# A nanobody against a bacterial deaminase-reductase domain protein

The target is a bacterial bifunctional deaminase-reductase C-terminal domain-containing protein from an Actinomycetota bacterium.

Target sequence: MSSADRGPQSARVIANMVISPNGATILGESSMPLSSPADRRRFHEIRSLARAIAIGGSTFRSEPYTDLPVPVYVASRKLPQQPGVNIYDESPSTLVERALREVGSPVLVEGGVEFVKPLLEKEIINRFFLTRSAIQGDAGFVEIDRCLTNYICVTSEIVDEDRFEIWEPREQI

Starting nanobody, numbered sequentially along the chain: QVQLQESGGGLVQAGGSLRLSCAASGSITSNSVAGWYRQAPGKQREFVAISYREYTSYAGSVKGRFTISRDNAKNTVYLQMNSLEPEDTAVYYCNVFDINASYWGQGTQVTVSA

Backbone model:
Amino acid sequence: MSSADRGPQSARVIANMVISPNGATILGESSMPLSSPADRRRFHEIRSLARAIAIGGSTFRSEPYTDLPVPVYVASRKLPQQPGVNIYDESPSTLVERALREVGSPVLVEGGVEFVKPLLEKEIINRFFLTRSAIQGDAGFVEIDRCLTNYICVTSEIVDEDRFEIWEPREQI
Amino acid sequence: QVQLQESGGGLVQAGGSLRLSCAASGSITSNSVAGWYRQAPGKQREFVAISYREYTSYAGSVKGRFTISRDNAKNTVYLQMNSLEPEDTAVYYCNVFDINASYWGQGTQVTVSA
Repeated sequence: MSSADRGPQSARVIANMVISPNGATILGESSMPLSSPADRRRFHEIRSLARAIAIGGSTFRSEPYTDLPVPVYVASRKLPQQPGVNIYDESPSTLVERALREVGSPVLVEGGVEFVKPLLEKEIINRFFLTRSAIQGDAGFVEIDRCLTNYICVTSEIVDEDRFEIWEPREQI
Repeated sequence: QVQLQESGGGLVQAGGSLRLSCAASGSITSNSVAGWYRQAPGKQREFVAISYREYTSYAGSVKGRFTISRDNAKNTVYLQMNSLEPEDTAVYYCNVFDINASYWGQGTQVTVSA
């Protein structure tokens, strides 16, 4: 419970994800084109909460994660060590726990799908920000509702055509 | 600060065509997402089309009738609208964004008469 003492309403591990109506999380090798104008503001607000960002190796290679104001942790067995990035051959849960220990909470998980799924399954993510976009993607498909069976949607809001949802573990509401 | 100016709207009969243009006062790069949105009276603004690098995506209601394109040399984004229907009547807005900033135009009216 040590992370719960850092802020009475703060989550220890947070995540964000944008998903298309067809289940895709990517268009053209990036999630950025799926983000509506409203979601882009929400995305930046969520990032501003983070003490560190944790991602998978594939996401690091395909997204611009340089020059961020917080430490970035990457799970990869293939990537060489690089200045300014914390790269480890570790499971998603081990990497997130390392970031929590070394930098503090909250740690923001930004993907990809294969990095996020085990964290949801183990209920390590305390608050999952999900945007259901009207924009169709072409890759990174996930059956997200199956990944959220141990979670409950605590907030749902429609802005323009997007649905912004917050999901939390059922027993930790 | 980048300014966007839409043009090419107007009144057209059902079945007709219009081409909208969105001129940017600054550079639009391949890493920018360019898009069109529309808003009919009393309704929420809705997504129409986006362009990102060589990729495009369209709202279901316009797919096959509308085509987004861009001319980076002219800093201009286009929306070719064919087979227009009265339900396409709306103010059309251009949006361009990247990781740093998002810009909107002031909109251009499209009216499709039966």

Every gain, loss and neutral effect described here is a computational estimate, and the structures are likewise modelled rather than measured.

## The patch around target Met32 and Pro33

The first design makes the replacement V33A in CDR1 and ranks about level with the parent sequence, the best design so far. Binder Val33 rests against Met32 and Pro33 in a target helix, whereas alanine keeps only Pro33. New contacts may compensate: binder Tyr52, Phe97 and Ile99 reach target Gly28, Pro33 and Phe43, respectively. Valine stays for now.

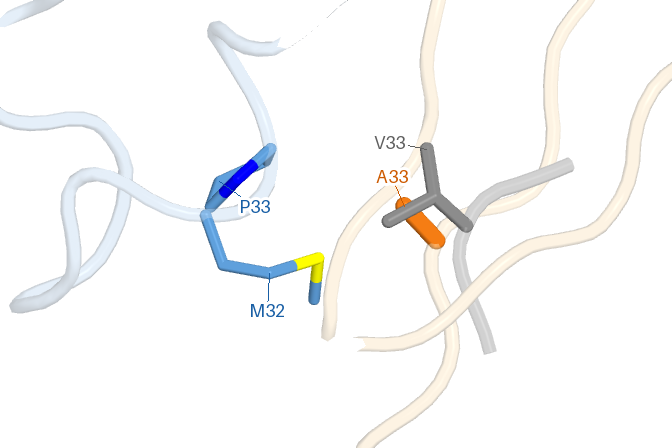
V33A beside target Met32 and Pro33, with the old side chain in gray, the new one in orange and target residues in blue. Here and below, any dashes link polar atoms that lie close in one sampled model; some don't hold up in repeat predictions, and the text doesn't count them.

At the same position, V33Q ranks far worse. The model cannot place this binder reliably, so there are no new contacts to interpret. Glutamine is longer than valine and ends in a polar amide, which plausibly suits the nonpolar Met32 and Pro33 surface of the target poorly.

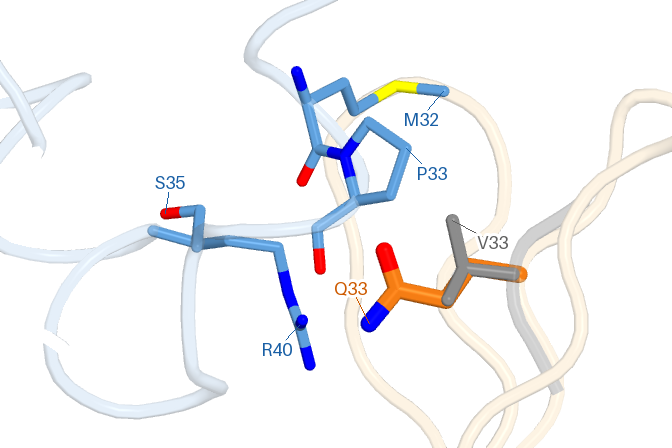
V33Q laid onto the parent pose, near target Met32, Pro33, Ser35 and Arg40.

Y52N, in CDR2, gives a large predicted loss. Binder Tyr52 lies across target Ser30, Met32 and Pro33, but with asparagine no dependable binding geometry emerges. A short amide probably cannot substitute for the broad face of an aromatic ring.

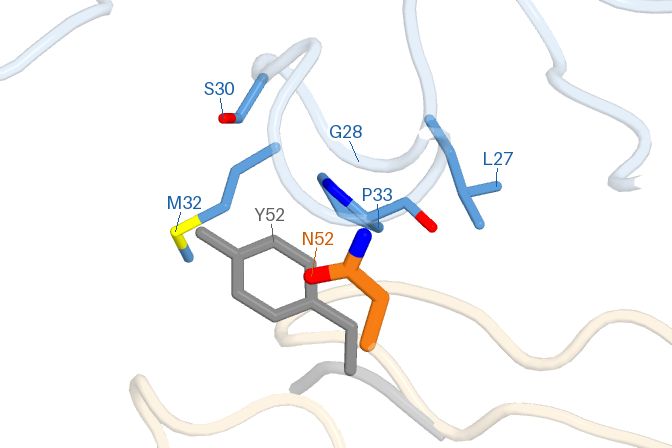
Y52N superimposed on the parent pose, with target Leu27, Gly28, Ser30, Met32 and Pro33.

## CDR2 and the target loop at Leu27

The replacement Y55A ranks far better. Binder Tyr55 contacts Leu27 and Gly28 in a target loop. Alanine retains Leu27, while binder Tyr52 picks up Gly28. One reading is that the ring at 55 crowds the loop, and that a methyl group lets CDR2 settle more comfortably. This design becomes the parent sequence.

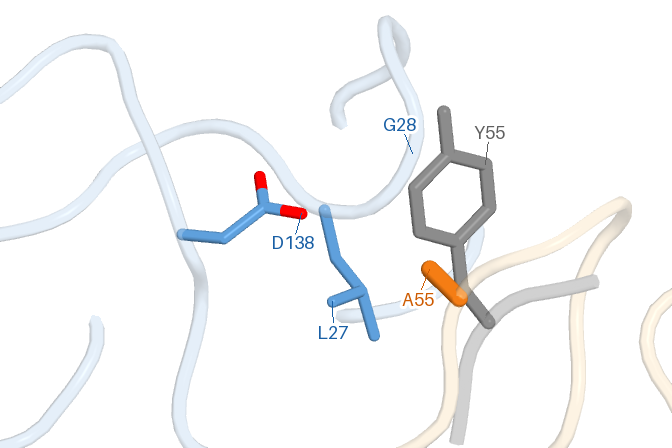
Y55A beside target Leu27, Gly28 and Asp138.

Combining Y52E in CDR2 with I99V in CDR3 produces a large predicted loss. In the parent, binder Tyr52 covers target Gly28, Ser30, Met32 and Pro33, and binder Ile99 meets target Pro64. The variant's placement is uncertain. Putting a charge on a largely nonpolar patch is the likelier problem, given the result with asparagine, but the two replacements are not separated here.

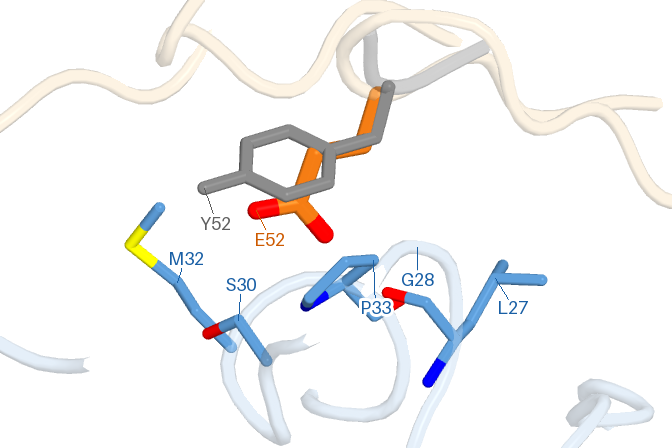
Y52E laid onto the parent pose, near target Leu27, Gly28, Ser30, Met32 and Pro33.

## CDR3 and the target's helical surface

With I99P, the ranking is essentially unchanged. Proline preserves isoleucine's contact with target Pro64 and adds one with Met32. This CDR3 position seems to accept another nonpolar shape, even one that restricts the backbone, but the added contact brings no advantage and Ile99 remains.

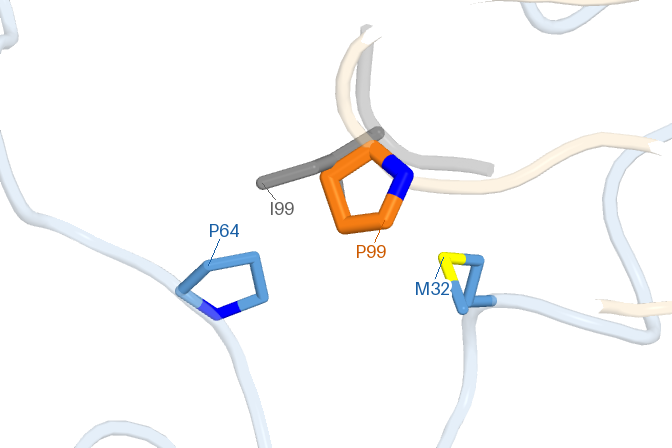
I99P with target Met32 and Pro64.

The design pairing R53L in CDR2 with F97Y in CDR3 ranks worse. Binder Arg53 forms a salt bridge with target Glu29, which leucine can only lean against. Tyrosine at 97 meets target Met32 and Arg40 just as phenylalanine does, while binder Tyr52 loses Gly28. The missing charge pair is a reasonable explanation, although the added hydroxyl could also contribute.

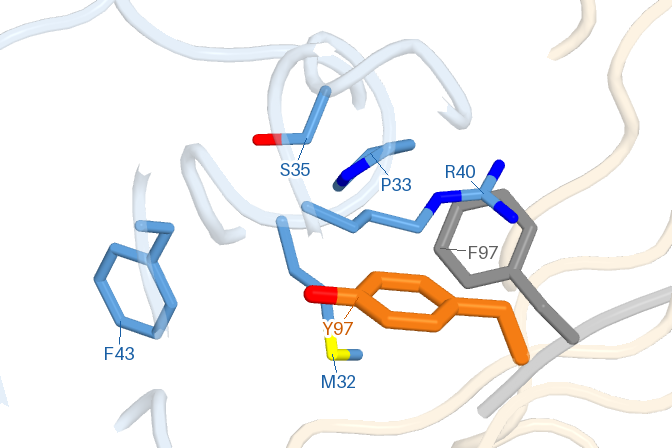
F97Y among target Met32, Pro33, Ser35, Arg40 and Phe43.

S102D, also in CDR3, gives a predicted gain. In the current parent, binder Ser102 only grazes target Arg40, whereas aspartate forms a salt bridge with it. Pairing a carboxylate with this positively charged helix residue probably explains the improvement. Binder Arg45 also reaches target Pro37, though it comes near the similarly charged target Arg41. Asp102 joins Ala55 in the parent sequence.

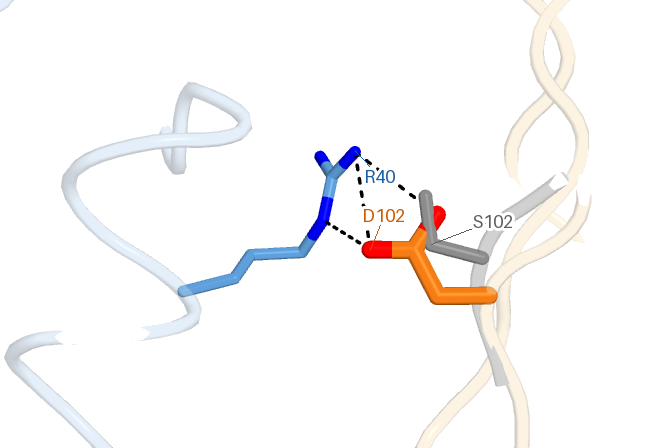
S102D next to target Arg40.

## CDR1 and CDR2 facing target Pro33

The CDR2 replacement I50L makes no appreciable difference to the ranking. Leucine keeps isoleucine's contacts with target Pro33 and Ile135 and extends to Leu27, while binder Arg53 gains a hydrogen bond to the backbone of target Gly28. The two side chains have the same size and similar hydrophobicity, so either appears to fill this space. Ile50 is retained.

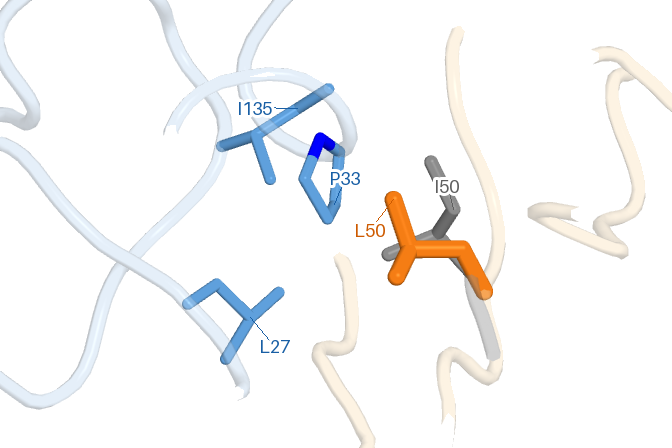
I50L among target Leu27, Pro33 and Ile135.

V33I also ranks about the same as the parent sequence. Like valine, isoleucine sits against target Met32 and Pro33. Among several nearby adjustments, binder Tyr37 gains a hydrogen bond to target Arg40, and binder Tyr52 loses Met32. There seems to be room for an extra nonpolar carbon but no net benefit, so the parent is unchanged.

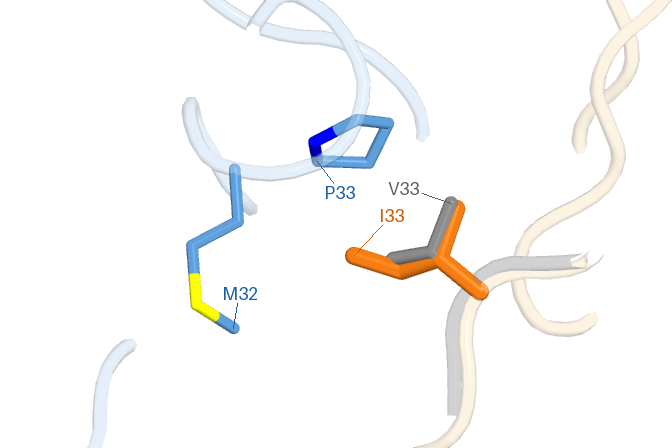
V33I against target Met32 and Pro33.

V33A returns alongside E54G in CDR2, and this design ranks better. Binder Ala33 only brushes target Met32 and Pro33, and neither glutamate nor glycine at 54 makes a lasting contact. Binder Phe97 gains target Pro33, while binder Ile99 gains Phe43 and a backbone hydrogen bond with His44. Binder Ile50 lets go of target Ile135, and binder Arg45 moves away from target Pro37 and Arg41.

Glycine may help CDR2 bend, or removing a negative charge may help. However, V33A alone was neutral in an earlier parent and E54G is never tested alone, so neither can be given the credit. Both replacements enter the parent sequence.

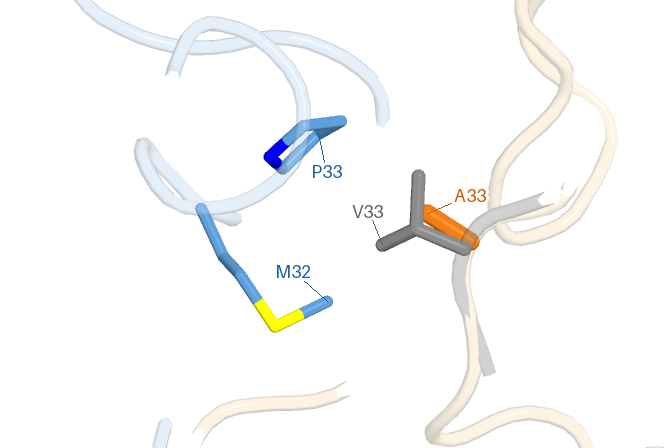
V33A, from the design that also carries E54G, beside target Met32 and Pro33.

N31D, in CDR1, is neutral. Asparagine and aspartate alike make only glancing contact with target Met32, so the new charge apparently has little to interact with. The parent keeps Asn31.

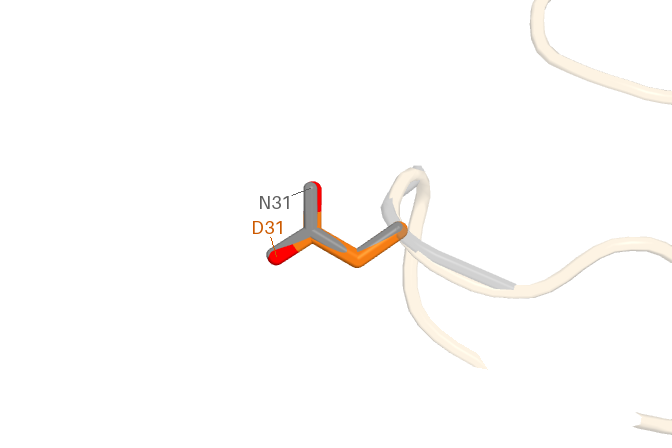
N31D, with no target residue close enough to be drawn.

Together, I50A and F97L rank far worse. In the parent, binder Ile50 and Phe97 both bear on target Pro33, and Phe97 also lies against Met32 and Arg40. The variant has no trustworthy pose. Shrinking both side chains probably leaves this patch poorly covered, though their separate contributions are unknown.

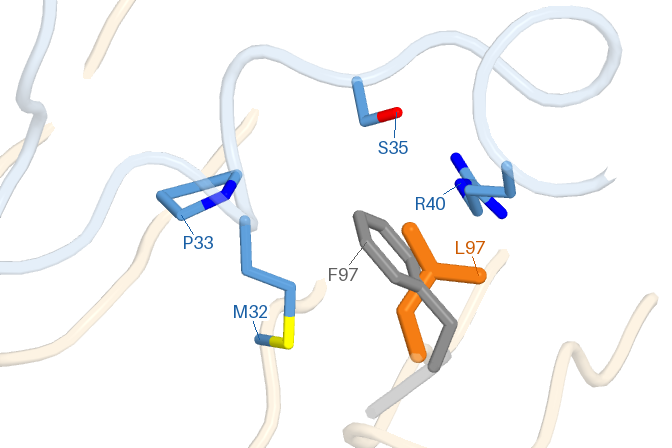
F97L overlaid on the parent pose, with target Met32, Pro33, Ser35 and Arg40.

## The end of CDR2, near target Leu27 and Gln136

S57A leaves the ranking about where it was. Binder Ser57 contacts target Leu27 and hydrogen-bonds to the backbone of Gln136. Alanine has no hydroxyl for that bond and only skims target Leu27, Ile135 and Gln136. The bond seems to contribute little, perhaps because water can satisfy the same groups. Serine stays.

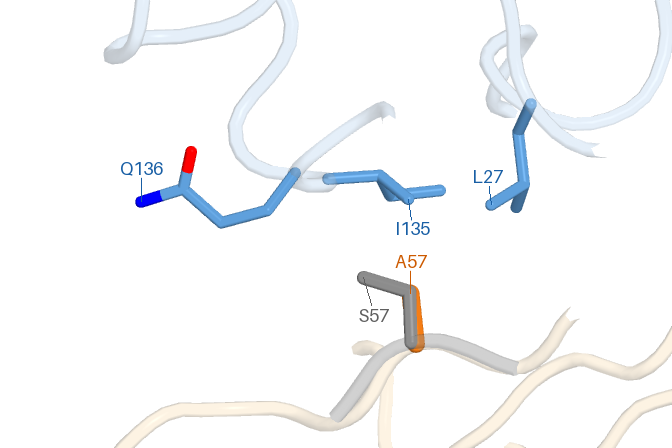
S57A near target Leu27, Ile135 and Gln136.

Next door, T56I brings neither a predicted gain nor a loss. Threonine and isoleucine both lie at the limit of contact with target Leu27. Extra hydrophobic surface is unlikely to help where it has so little to cover, and the replacement is not carried forward.

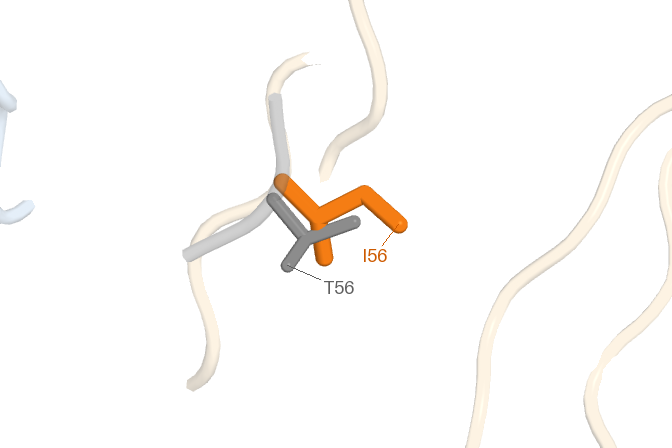
T56I, with no target residue near enough to appear.

## Binder positions 50, 52 and 97

The Y52M design ranks far worse, and the binder shifts on the target. Tyrosine spans target Gly28, Ser30, Met32 and Pro33, but methionine ends up against Ser35, Ser36, Pro37 and Arg40. CDR3 finds new partners in target Arg47 and Tyr65, while binder Ala55 loses target Leu27 and binder Phe47 loses its backbone hydrogen bond with target Glu161. Because asparagine and methionine each fare badly here, the site probably needs the ring's shape as well as nonpolar surface.

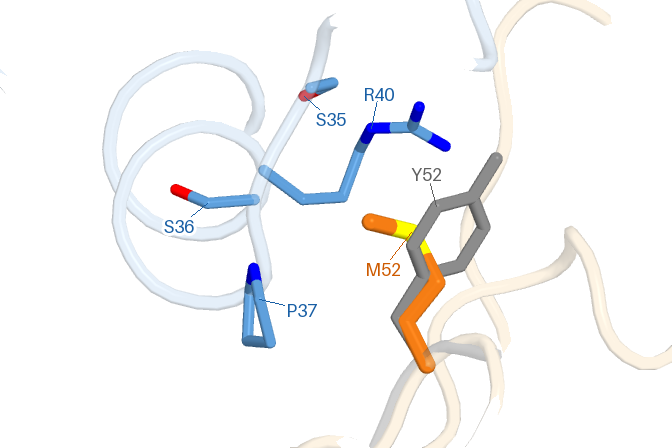
Y52M with the old binder laid onto the new pose, beside target Ser35, Ser36, Pro37 and Arg40.

A large predicted loss follows I50G. Isoleucine presses on target Pro33, whereas glycine makes no persistent contact with the target. Removing the side chain probably leaves a gap and may loosen the binder's backbone. Since leucine was tolerated, nonpolar bulk appears to matter more than the exact branching.

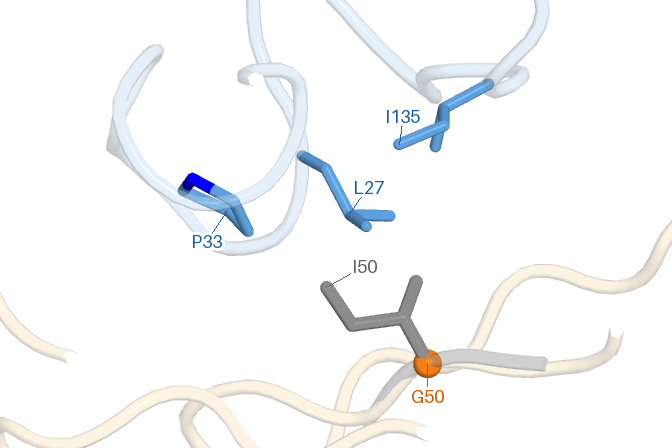
I50G with target Leu27, Pro33 and Ile135.

The combination of I50P and F97I ranks far worse than the parent sequence. It alters both Ile50, against target Pro33, and Phe97, against target Met32, Pro33 and Arg40, and the model finds no convincing placement. Proline may distort the strand leading into CDR2, and isoleucine lacks phenylalanine's flat ring. Either could be responsible.

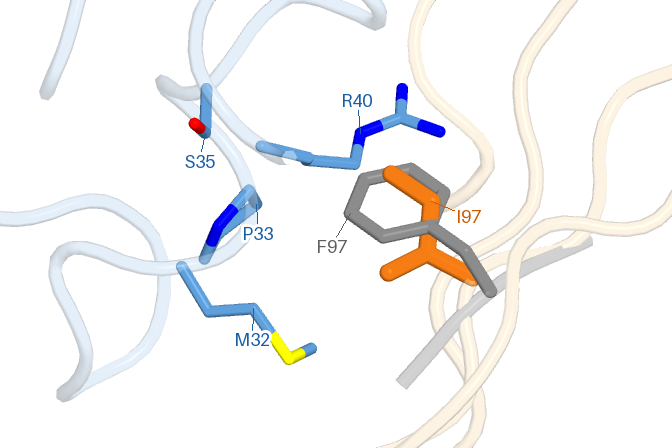
F97I laid onto the parent pose, among target Met32, Pro33, Ser35 and Arg40.

## The whole interface

The best design carries V33A, E54G, Y55A and S102D. It ranks far better than the starting nanobody, and its interface is predicted with confidence.

Final sequence: QVQLQESGGGLVQAGGSLRLSCAASGSITSNSAAGWYRQAPGKQREFVAISYRGATSYAGSVKGRFTISRDNAKNTVYLQMNSLEPEDTAVYYCNVFDINADYWGQGTQVTVSA

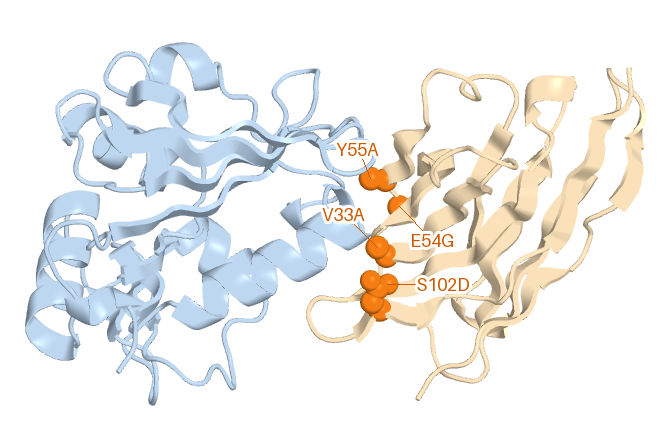
The final complex, with the target in pale blue, the binder in pale orange and side chains that differ from the start as orange spheres.

The predictions favor a binder that covers target Met32 and Pro33 with aromatic and aliphatic side chains. That means tyrosine at 52 and isoleucine or leucine at 50. Phenylalanine at 97 completes the patch, although it is only ever replaced alongside another residue. Position 33 accepts alanine, valine or isoleucine.

Beside target Leu27, the predictions favor alanine over tyrosine at binder position 55. Opposite target Arg40 they favor aspartate at 102, alongside a hydrogen bond from binder Asn95. Glycine at 54 is supported only in combination with Ala33. Binder positions 31, 56, 57 and 99 tolerate the single replacements tried.

The nanobody's framework also contributes modelled contacts, none of them tested by replacement. Tyr37 and Trp104 meet target Pro37, Phe47 meets target Ile135 and Glu161, and Gln44 meets target Asp160.

The predictions argue against giving up the ring at 52, stripping the side chain from 50, placing glutamine at 33, or shrinking 50 and 97 together. More tentatively, they favor keeping binder Arg53, which can pair with target Glu29.